# Reading a nanobody interface on a Clostridium Imm8 protein

A phenylalanine sits on a strand of this target, between a small alanine and a glutamate, offering an aromatic ring in a site rich in negative charge. The target is an Imm8 family immunity protein from Clostridium, possibly just one domain of it, and the binder is a nanobody. Every structure here is a computer model, and every effect on binding is predicted from those models, not measured.

The target sequence: MMIKTFVKMMEEWGEDVDDFYVSYEVGIGPSEIKGAFEAFYLDIISPKRLERVLLNGGIIIPRGYMITSDFNVKEIENQINKIIKRCETKDLDDTYHNISKFLRWEEDSI

The starting nanobody: QVQLVESGGGLVQAEGSLRLSCLVSGDVSFGAAMGWYRQAPGKQREFVARISIGGKLVYADSVRGRFTISKDNSKKTLYLQMGSLQPEDTAVYYCRLNWERFYWGQGTQVTVSS

Here is the predicted structure of the unmutated complex.
Amino acid sequence: MMIKTFVKMMEEWGEDVDDFYVSYEVGIGPSEIKGAFEAFYLDIISPKRLERVLLNGGIIIPRGYMITSDFNVKEIENQINKIIKRCETKDLDDTYHNISKFLRWEEDSI
Amino acid sequence: QVQLVESGGGLVQAEGSLRLSCLVSGDVSFGAAMGWYRQAPGKQREFVARISIGGKLVYADSVRGRFTISKDNSKKTLYLQMGSLQPEDTAVYYCRLNWERFYWGQGTQVTVSS
Repeated sequence: MMIKTFVKMMEEWGEDVDDFYVSYEVGIGPSEIKGAFEAFYLDIISPKRLERVLLNGGIIIPRGYMITSDFNVKEIENQINKIIKRCETKDLDDTYHNISKFLRWEEDSI
Repeated sequence: QVQLVESGGGLVQAEGSLRLSCLVSGDVSFGAAMGWYRQAPGKQREFVARISIGGKLVYADSVRGRFTISKDNSKKTLYLQMGSLQPEDTAVYYCRLNWERFYWGQGTQVTVSS
């Protein structure tokens, strides 16, 4: 299992470099089927932005969130790879269900 | 390179049946996830049915029990057998392939008269 695609869907930046909200679509699929993937969604949010979101209302249940003060694509990809490695089983469907506990699986939102 | 061409749409009376086909051309593995989506006028495109990587079949609640997704690897074709059709099934039906990106067909119109 590996990252197949990593596409920025949305980004919002404040005046400061530590004020951001960036969304990705992450394609994850088996290494042996080079082009094949399932789509997952991930939000990267800074503590400054998260604080304002929380003040404007409600409770966030943070499935598919990474919270960080420093936007670093390499570190985000490393964390996704760690999630994939941790979730991988010999059954493909079980692997995707495990990944869905950390990233928002497209199949879960249908 | 990769192209998806839907066919089999048309006008049918309520409670009727149709079979949609999606011909896939290009250098792709039929082990990739593929599925059907639909869009009615003035509405957002919605999921209908999918074959996941590994062959699991997934259906939207609104079509479960009435529609059957299948594929024929030798013909490079994805199918949607639609039964017990109702006017609310009227839409343009699109096939999608998850191969290096999302590939979409041009769509085929299904119209169900009351």

Numbering runs sequentially along each chain, without an antibody numbering scheme. The phenylalanine is the target's Phe37, and the nanobody's CDR3 loop lies against it and the preceding loop around Gly35. CDR2 faces the target's acidic Glu38, Asp93 and Glu107, while the nanobody's Arg96 pairs with the target's Glu106.

Each design makes one or two swaps in the template, meaning the best design so far. Swapped residues always belong to the binder.

## Proline in place of Ala33

With proline in place of Ala33 in CDR1, binding is predicted to improve. Alanine only grazes the target's Phe37 and Glu38, whereas proline rests against Phe37. The binder's Ile53 also gains the target's Tyr96, though its Trp99 loses the target's Ile33. Proline's ring suits an aromatic neighbor and restricts the backbone, and either property may help. This design becomes the template.

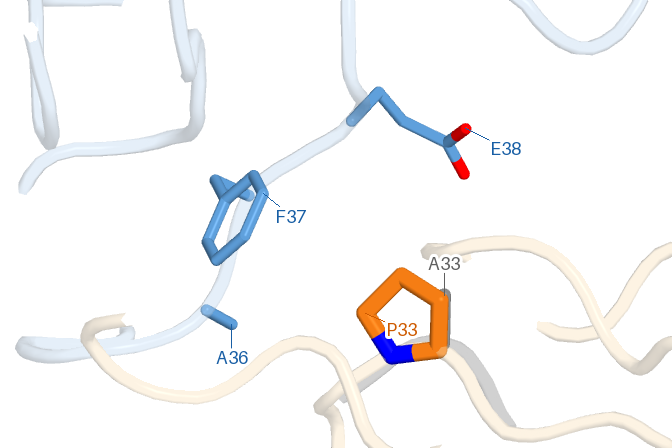
Proline in place of Ala33 near the target's Ala36, Phe37 and Glu38, with the old side chain in gray, the new in orange and target residues in blue. Here and below, any dashes link polar atoms that lie close in one sampled model; the text counts only contacts that most of the models share.

## Glutamine in place of Arg50, phenylalanine in place of Ile53

With these two CDR2 swaps, the modelled interaction is much weaker. Arg50 forms salt bridges with the target's Glu38 and Glu107, while neutral glutamine offers only a hydrogen bond to Glu38. Phenylalanine keeps isoleucine's nonpolar contacts and adds the target's Ile33 and Phe37, but the backbone hydrogen bond from position 53 to Glu38 disappears. Either loss could matter, and the template stays.

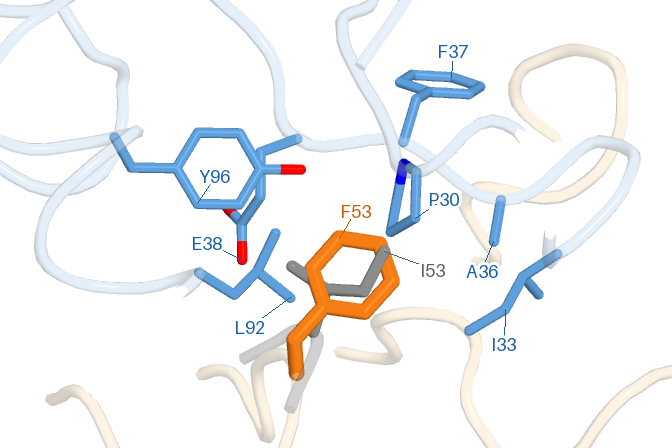
Phenylalanine in place of Ile53 among the target's Pro30, Ile33, Ala36, Phe37, Glu38, Leu92 and Tyr96.

## Proline in place of Glu100

Predicted binding with proline in place of Glu100 is far worse than the template's, and no reliable pose emerges. This CDR3 residue holds the target's Gly35 through a hydrogen bond between the two backbones. Proline lacks an amide hydrogen and limits how a loop can bend, so it plausibly disrupts that pairing.

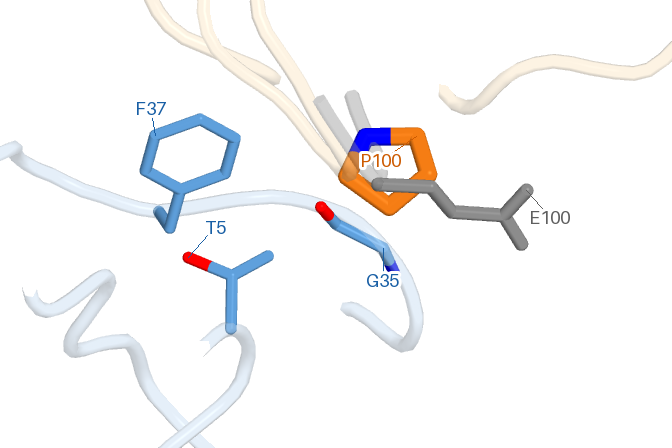
Proline in place of Glu100, laid onto the earlier design's pose near the target's Thr5, Gly35 and Phe37.

## Proline in place of Arg96

Against the template, the design with proline in place of Arg96 ranks far lower for predicted binding. Arginine reaches from the base of CDR3 to form a salt bridge with the target's Glu106, and the variant has no trustworthy pose. Proline removes the charge and may also distort the start of the loop.

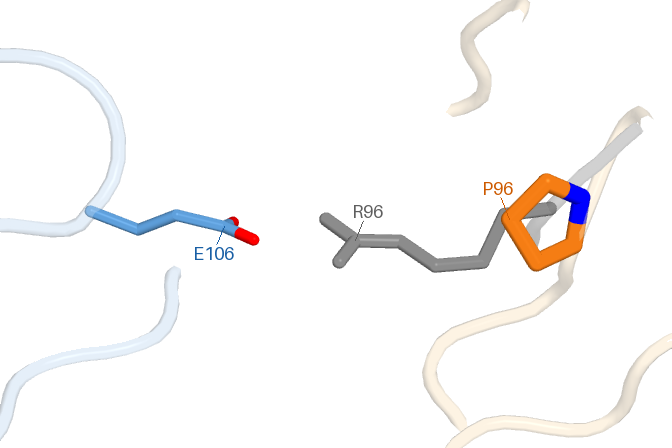
Proline in place of Arg96, laid onto the earlier design's pose beside the target's Glu106.

## Lysine in place of Arg96, histidine in place of Glu100

For this CDR3 pair, the interface is expected to bind far worse, and the model again cannot place the binder with confidence. Lysine keeps the charge that faces the target's Glu106, but lacks arginine's reach and forked tip. Histidine could in principle keep the backbone bond to the target's Gly35. Both swaps look gentler than proline, and their effects cannot be separated.

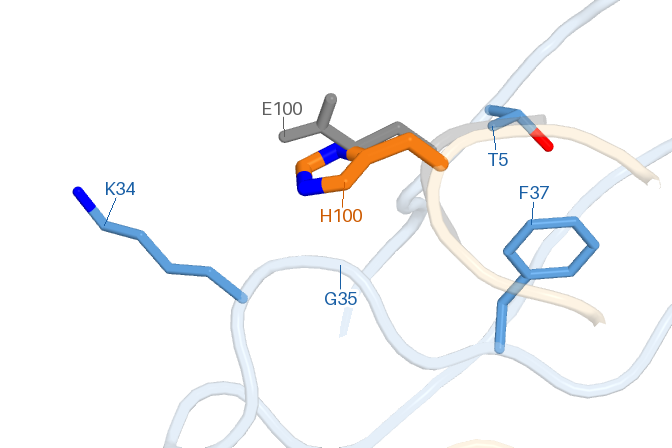
Histidine in place of Glu100 near the target's Thr5, Lys34, Gly35 and Phe37.

## Alanine in place of Pro33, glycine in place of Arg101

With both swaps applied, predicted binding drops sharply. Restoring alanine loosens the contact with the target's Phe37, and the binder's Ile53 lets go of the target's Tyr96, reversing the earlier gains. Position 101 in CDR3 only brushes the target with either residue. Glycine may add to the damage by making the loop floppier, though the contacts cannot show that.

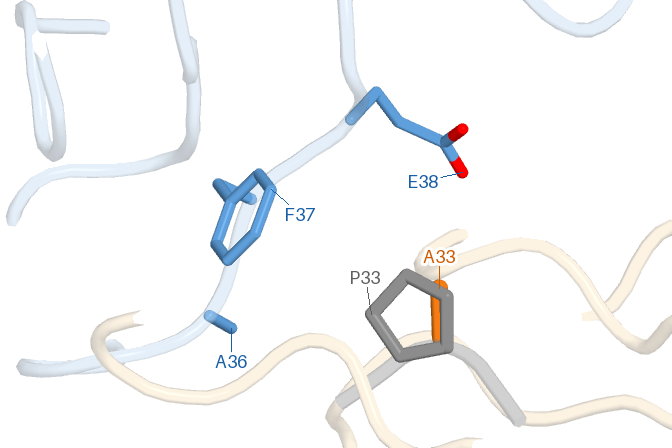
Alanine in place of Pro33 beside the target's Ala36, Phe37 and Glu38.

## Arginine in place of Ser29, phenylalanine in place of Arg50

In this variant, the computed interaction weakens greatly and no dependable pose is found. Ser29 in CDR1 only skims the target's Ile33, and arginine is much bulkier. Phenylalanine at 50 puts a nonpolar ring where arginine paired with the target's Glu38 and Glu107. That looks like a poor chemical match, but either swap could be responsible.

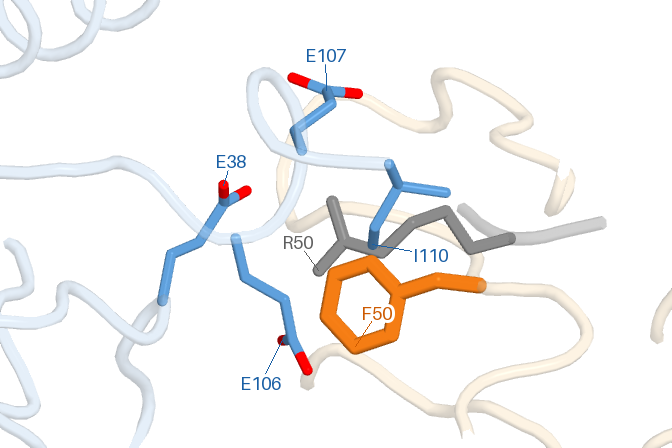
Phenylalanine in place of Arg50 near the target's Glu38, Glu106, Glu107 and Ile110.

## Glycine in place of Ser52, serine in place of Asn98

Binding after these swaps is predicted to be worse than the template's. Ser52 in CDR2 hydrogen bonds to the target's Glu107, which glycine has no side chain to do. In CDR3, the shorter serine still touches the target's Phe37 but loses asparagine's hydrogen bond to its backbone. The decline may reflect either missing bond, or both.

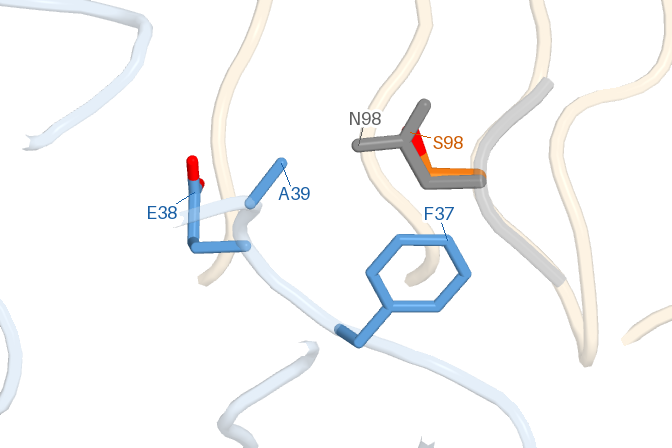
Serine in place of Asn98 beside the target's Phe37, Glu38 and Ala39.

## Arginine in place of both Ser52 and Lys56

Compared with the template, this double CDR2 swap ranks higher for predicted binding. Where serine made a hydrogen bond to the target's Glu107, Arg52 forms salt bridges with both Asp93 and Glu107 and lies against Trp105. Arg56 keeps lysine's bridge to Asp93 but gives up the one to Glu107.

Arginine suits such a patch because its flat, charged tip can pair with acids and rest on aromatic rings. The new contacts center on position 52, although neither swap is tested alone. Both carry forward into the new template.

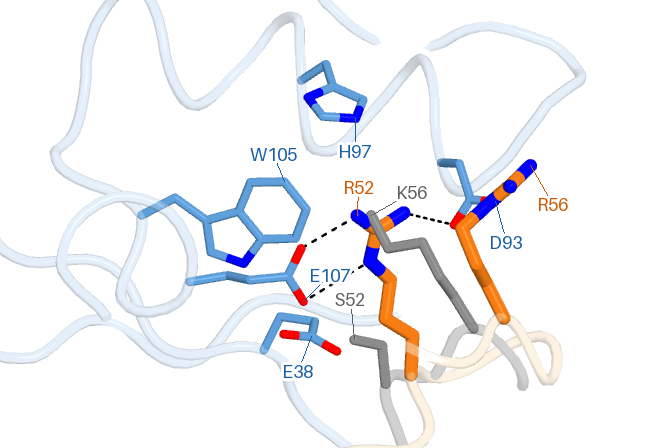
Arginines in place of Ser52 and Lys56 near the target's Glu38, Asp93, His97, Trp105 and Glu107.

## Isoleucine in place of Gly54

With isoleucine in place of Gly54 in CDR2, the modelled interface binds far worse. Glycine hardly meets the target's Leu92, while isoleucine presses against both Leu92 and Asp93. Added contact is not always useful: a branched, nonpolar side chain may crowd Asp93 or strain a turn that depends on glycine's flexibility.

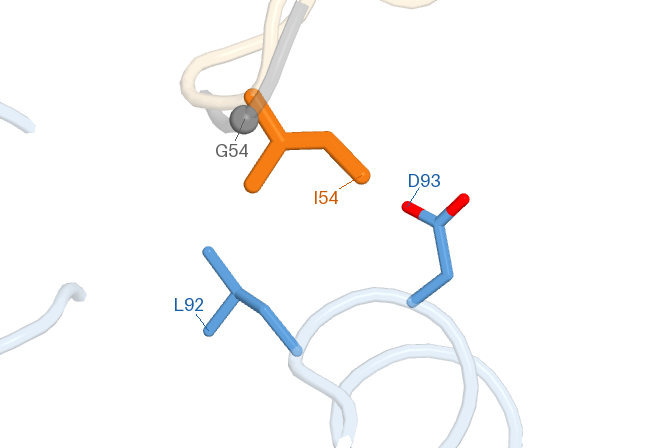
Isoleucine in place of Gly54 next to the target's Leu92 and Asp93.

## Isoleucine in place of Val58, serine in place of Arg101

With these swaps applied, binding is expected to fall steeply. Position 58 in CDR2 still leans on the target's Glu107, and position 101 still grazes Phe37. Elsewhere, the binder's Tyr37 and Arg50 gain bonds to the target's Glu106, while its Ala32 loses the target's Ala36. The pose may have shifted, but these contacts do not explain so large a drop.

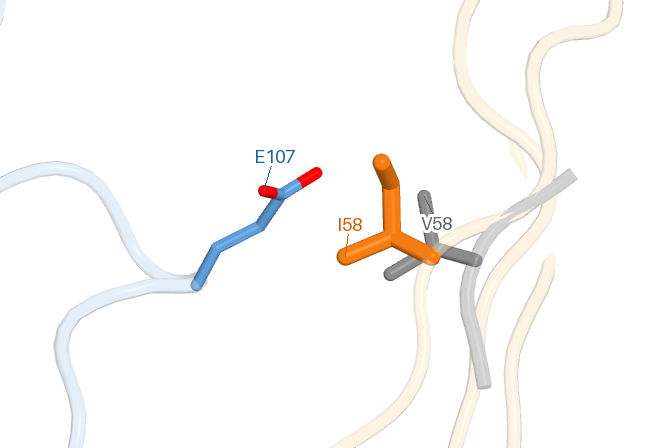
Isoleucine in place of Val58 beside the target's Glu107.

## Aspartate in place of Arg50

With aspartate in place of Arg50, the predicted interaction is roughly preserved, despite the charge reversal. The salt bridges from position 50 to the target's Glu38 and Glu107 vanish, and aspartate finds no lasting partner on the target. The binder's Arg52 picks up Glu38, however, leaving Asp93 and Trp105 behind.

That substitution of roles probably cushions the loss. The earlier swaps at 50 had no Arg52 beside them, and each came with a second edit. The template keeps Arg50.

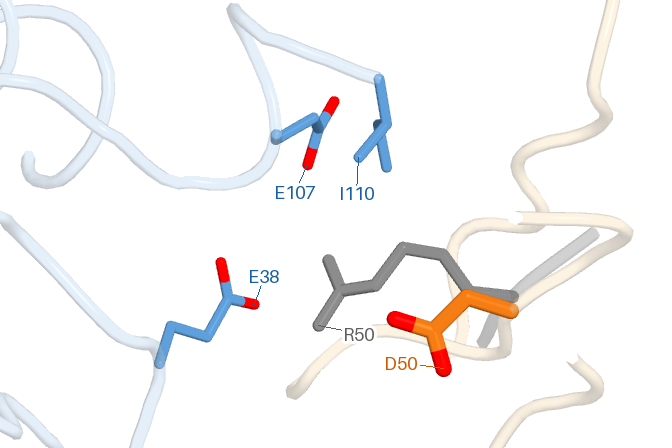
Aspartate in place of Arg50 near the target's Glu38, Glu107 and Ile110.

## Proline in place of Ile53

Computed binding with proline in place of Ile53 is far below the template's, with no settled pose. Isoleucine nestles against the target's Pro30, Ala36 and Phe37. Proline has less reach, cannot donate a backbone hydrogen bond and may reshape the tip of CDR2.

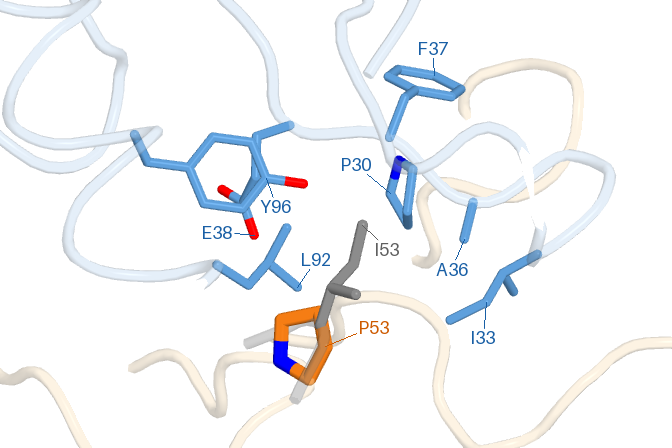
Proline in place of Ile53 amid the target's Pro30, Ile33, Ala36, Phe37, Glu38, Leu92 and Tyr96.

## Tyrosine in place of Trp99

Set against the template, the design with tyrosine in place of Trp99 ranks higher for predicted binding. Both CDR3 rings lie against the target's Gly35, and tyrosine actually loses tryptophan's hydrogen bond to the backbone of Lys34. The contacts do not account for the gain, though a smaller ring may fit this loop more comfortably. Tyr99 joins the template.

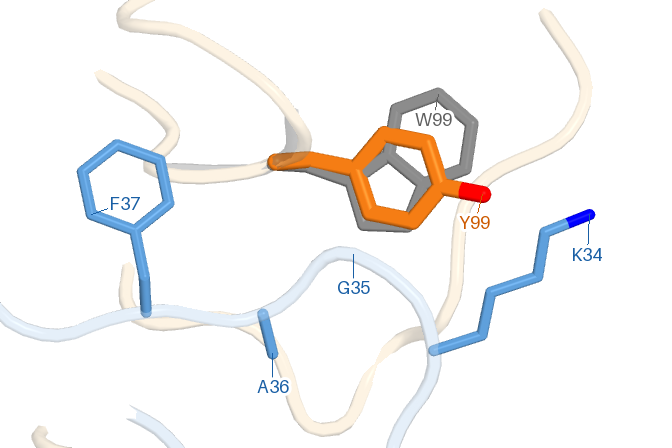
Tyrosine in place of Trp99 by the target's Lys34, Gly35, Ala36 and Phe37.

## Lysine in place of Arg101

With lysine in place of Arg101, the interface is predicted to bind about as well as before. Both side chains are long and positive, and both only brush the target's Phe37, so little changes. Arg101 stays.

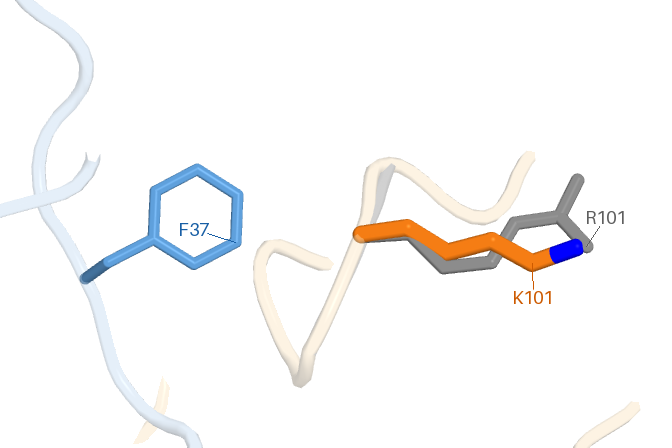
Lysine in place of Arg101 near the target's Phe37.

## Histidine in place of Ile53

With histidine in place of Ile53, predicted binding is reduced. Histidine keeps the target's Pro30 and picks up Ile33 and Leu92, but loses Ala36, Phe37, Tyr96 and Glu38, including the backbone hydrogen bond. Phenylalanine lost that bond too, which suggests that a flat ring seats differently here than a branched chain does. The template is unchanged.

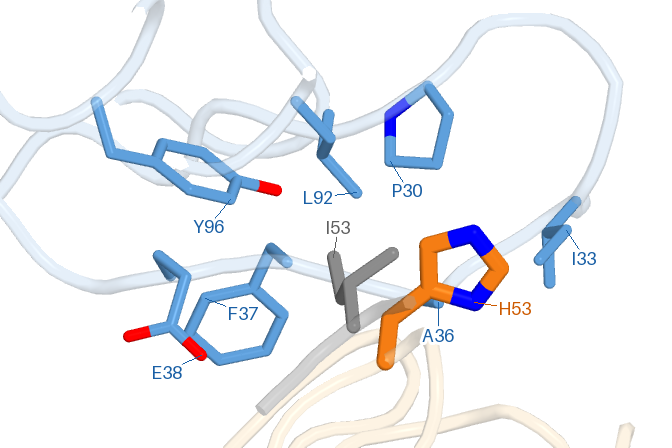
Histidine in place of Ile53 among the target's Pro30, Ile33, Ala36, Phe37, Glu38, Leu92 and Tyr96.

## Valine in place of Ile53, leucine in place of Phe102

In this variant, the modelled interaction is weaker. Valine, one carbon shorter than isoleucine, keeps only the target's Pro30, and the backbone bond to Glu38 is gone. In CDR3, leucine retains the target's Glu25 and Phe37 but loses Ala39. New bonds from the binder's Arg50 and Asn98 to the target's Glu106 apparently do not compensate. Either smaller side chain may leave a gap, and neither is kept.

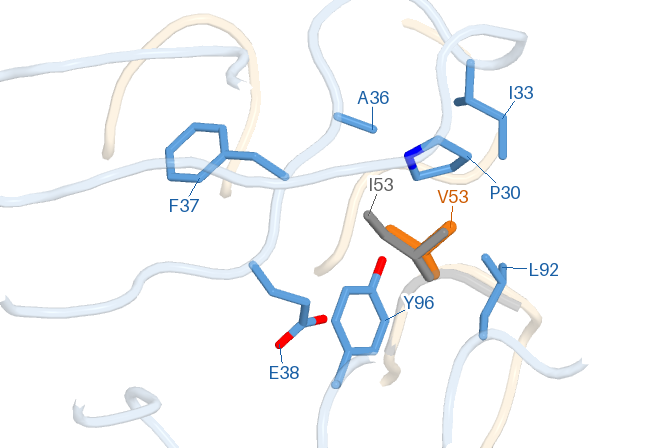
Valine in place of Ile53 near the target's Pro30, Ile33, Ala36, Phe37, Glu38, Leu92 and Tyr96.

## The final template

The best design overall carries proline in place of Ala33, arginine in place of both Ser52 and Lys56, and tyrosine in place of Trp99. It is predicted to bind far better than the starting nanobody, and its interface is modelled with confidence.

Its sequence: QVQLVESGGGLVQAEGSLRLSCLVSGDVSFGAPMGWYRQAPGKQREFVARIRIGGRLVYADSVRGRFTISKDNSKKTLYLQMGSLQPEDTAVYYCRLNYERFYWGQGTQVTVSS

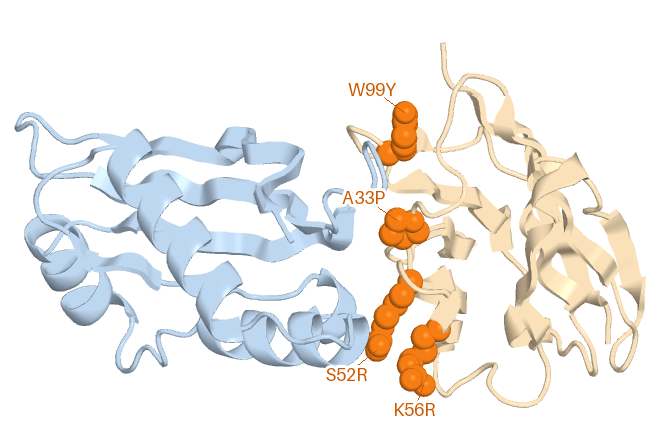
The final complex, with the target in pale blue, the binder in pale orange and side chains that differ from the start as orange spheres.

## What this target wants from a binder

The predictions favor positive side chains facing the target's acids. The binder's Arg52 and Arg56 engage the target's Asp93, Arg52 also reaches Glu107 and Trp105, and Arg96 pairs with Glu106. The binder's Arg50 bridges to Glu38 and Glu107, but appears replaceable when Arg52 can cover for it.

They also favor a precise fit along the target's stretch from Pro30 to Ala39. The binder's position 53 does best with isoleucine, which combines broad nonpolar contact with a backbone bond to Glu38. Proline is preferred over alanine at 33, and tyrosine over tryptophan at 99. The binder's Asn98 and Glu100 secure the target's backbone at Phe37 and Gly35, and its Phe102 covers the target's Glu25, Phe37 and Ala39, although Asn98 and Phe102 are only changed alongside other swaps.

The models argue against proline at the binder's positions 53, 96 and 100, histidine at 53, and a bulky branched residue at 54. Position 101 accepts arginine or lysine, while small residues there appear only in double swaps that fare poorly. Extra contacts alone are a weak guide, and the favored designs keep their backbone hydrogen bonds to the target's Gly35, Phe37 and Glu38.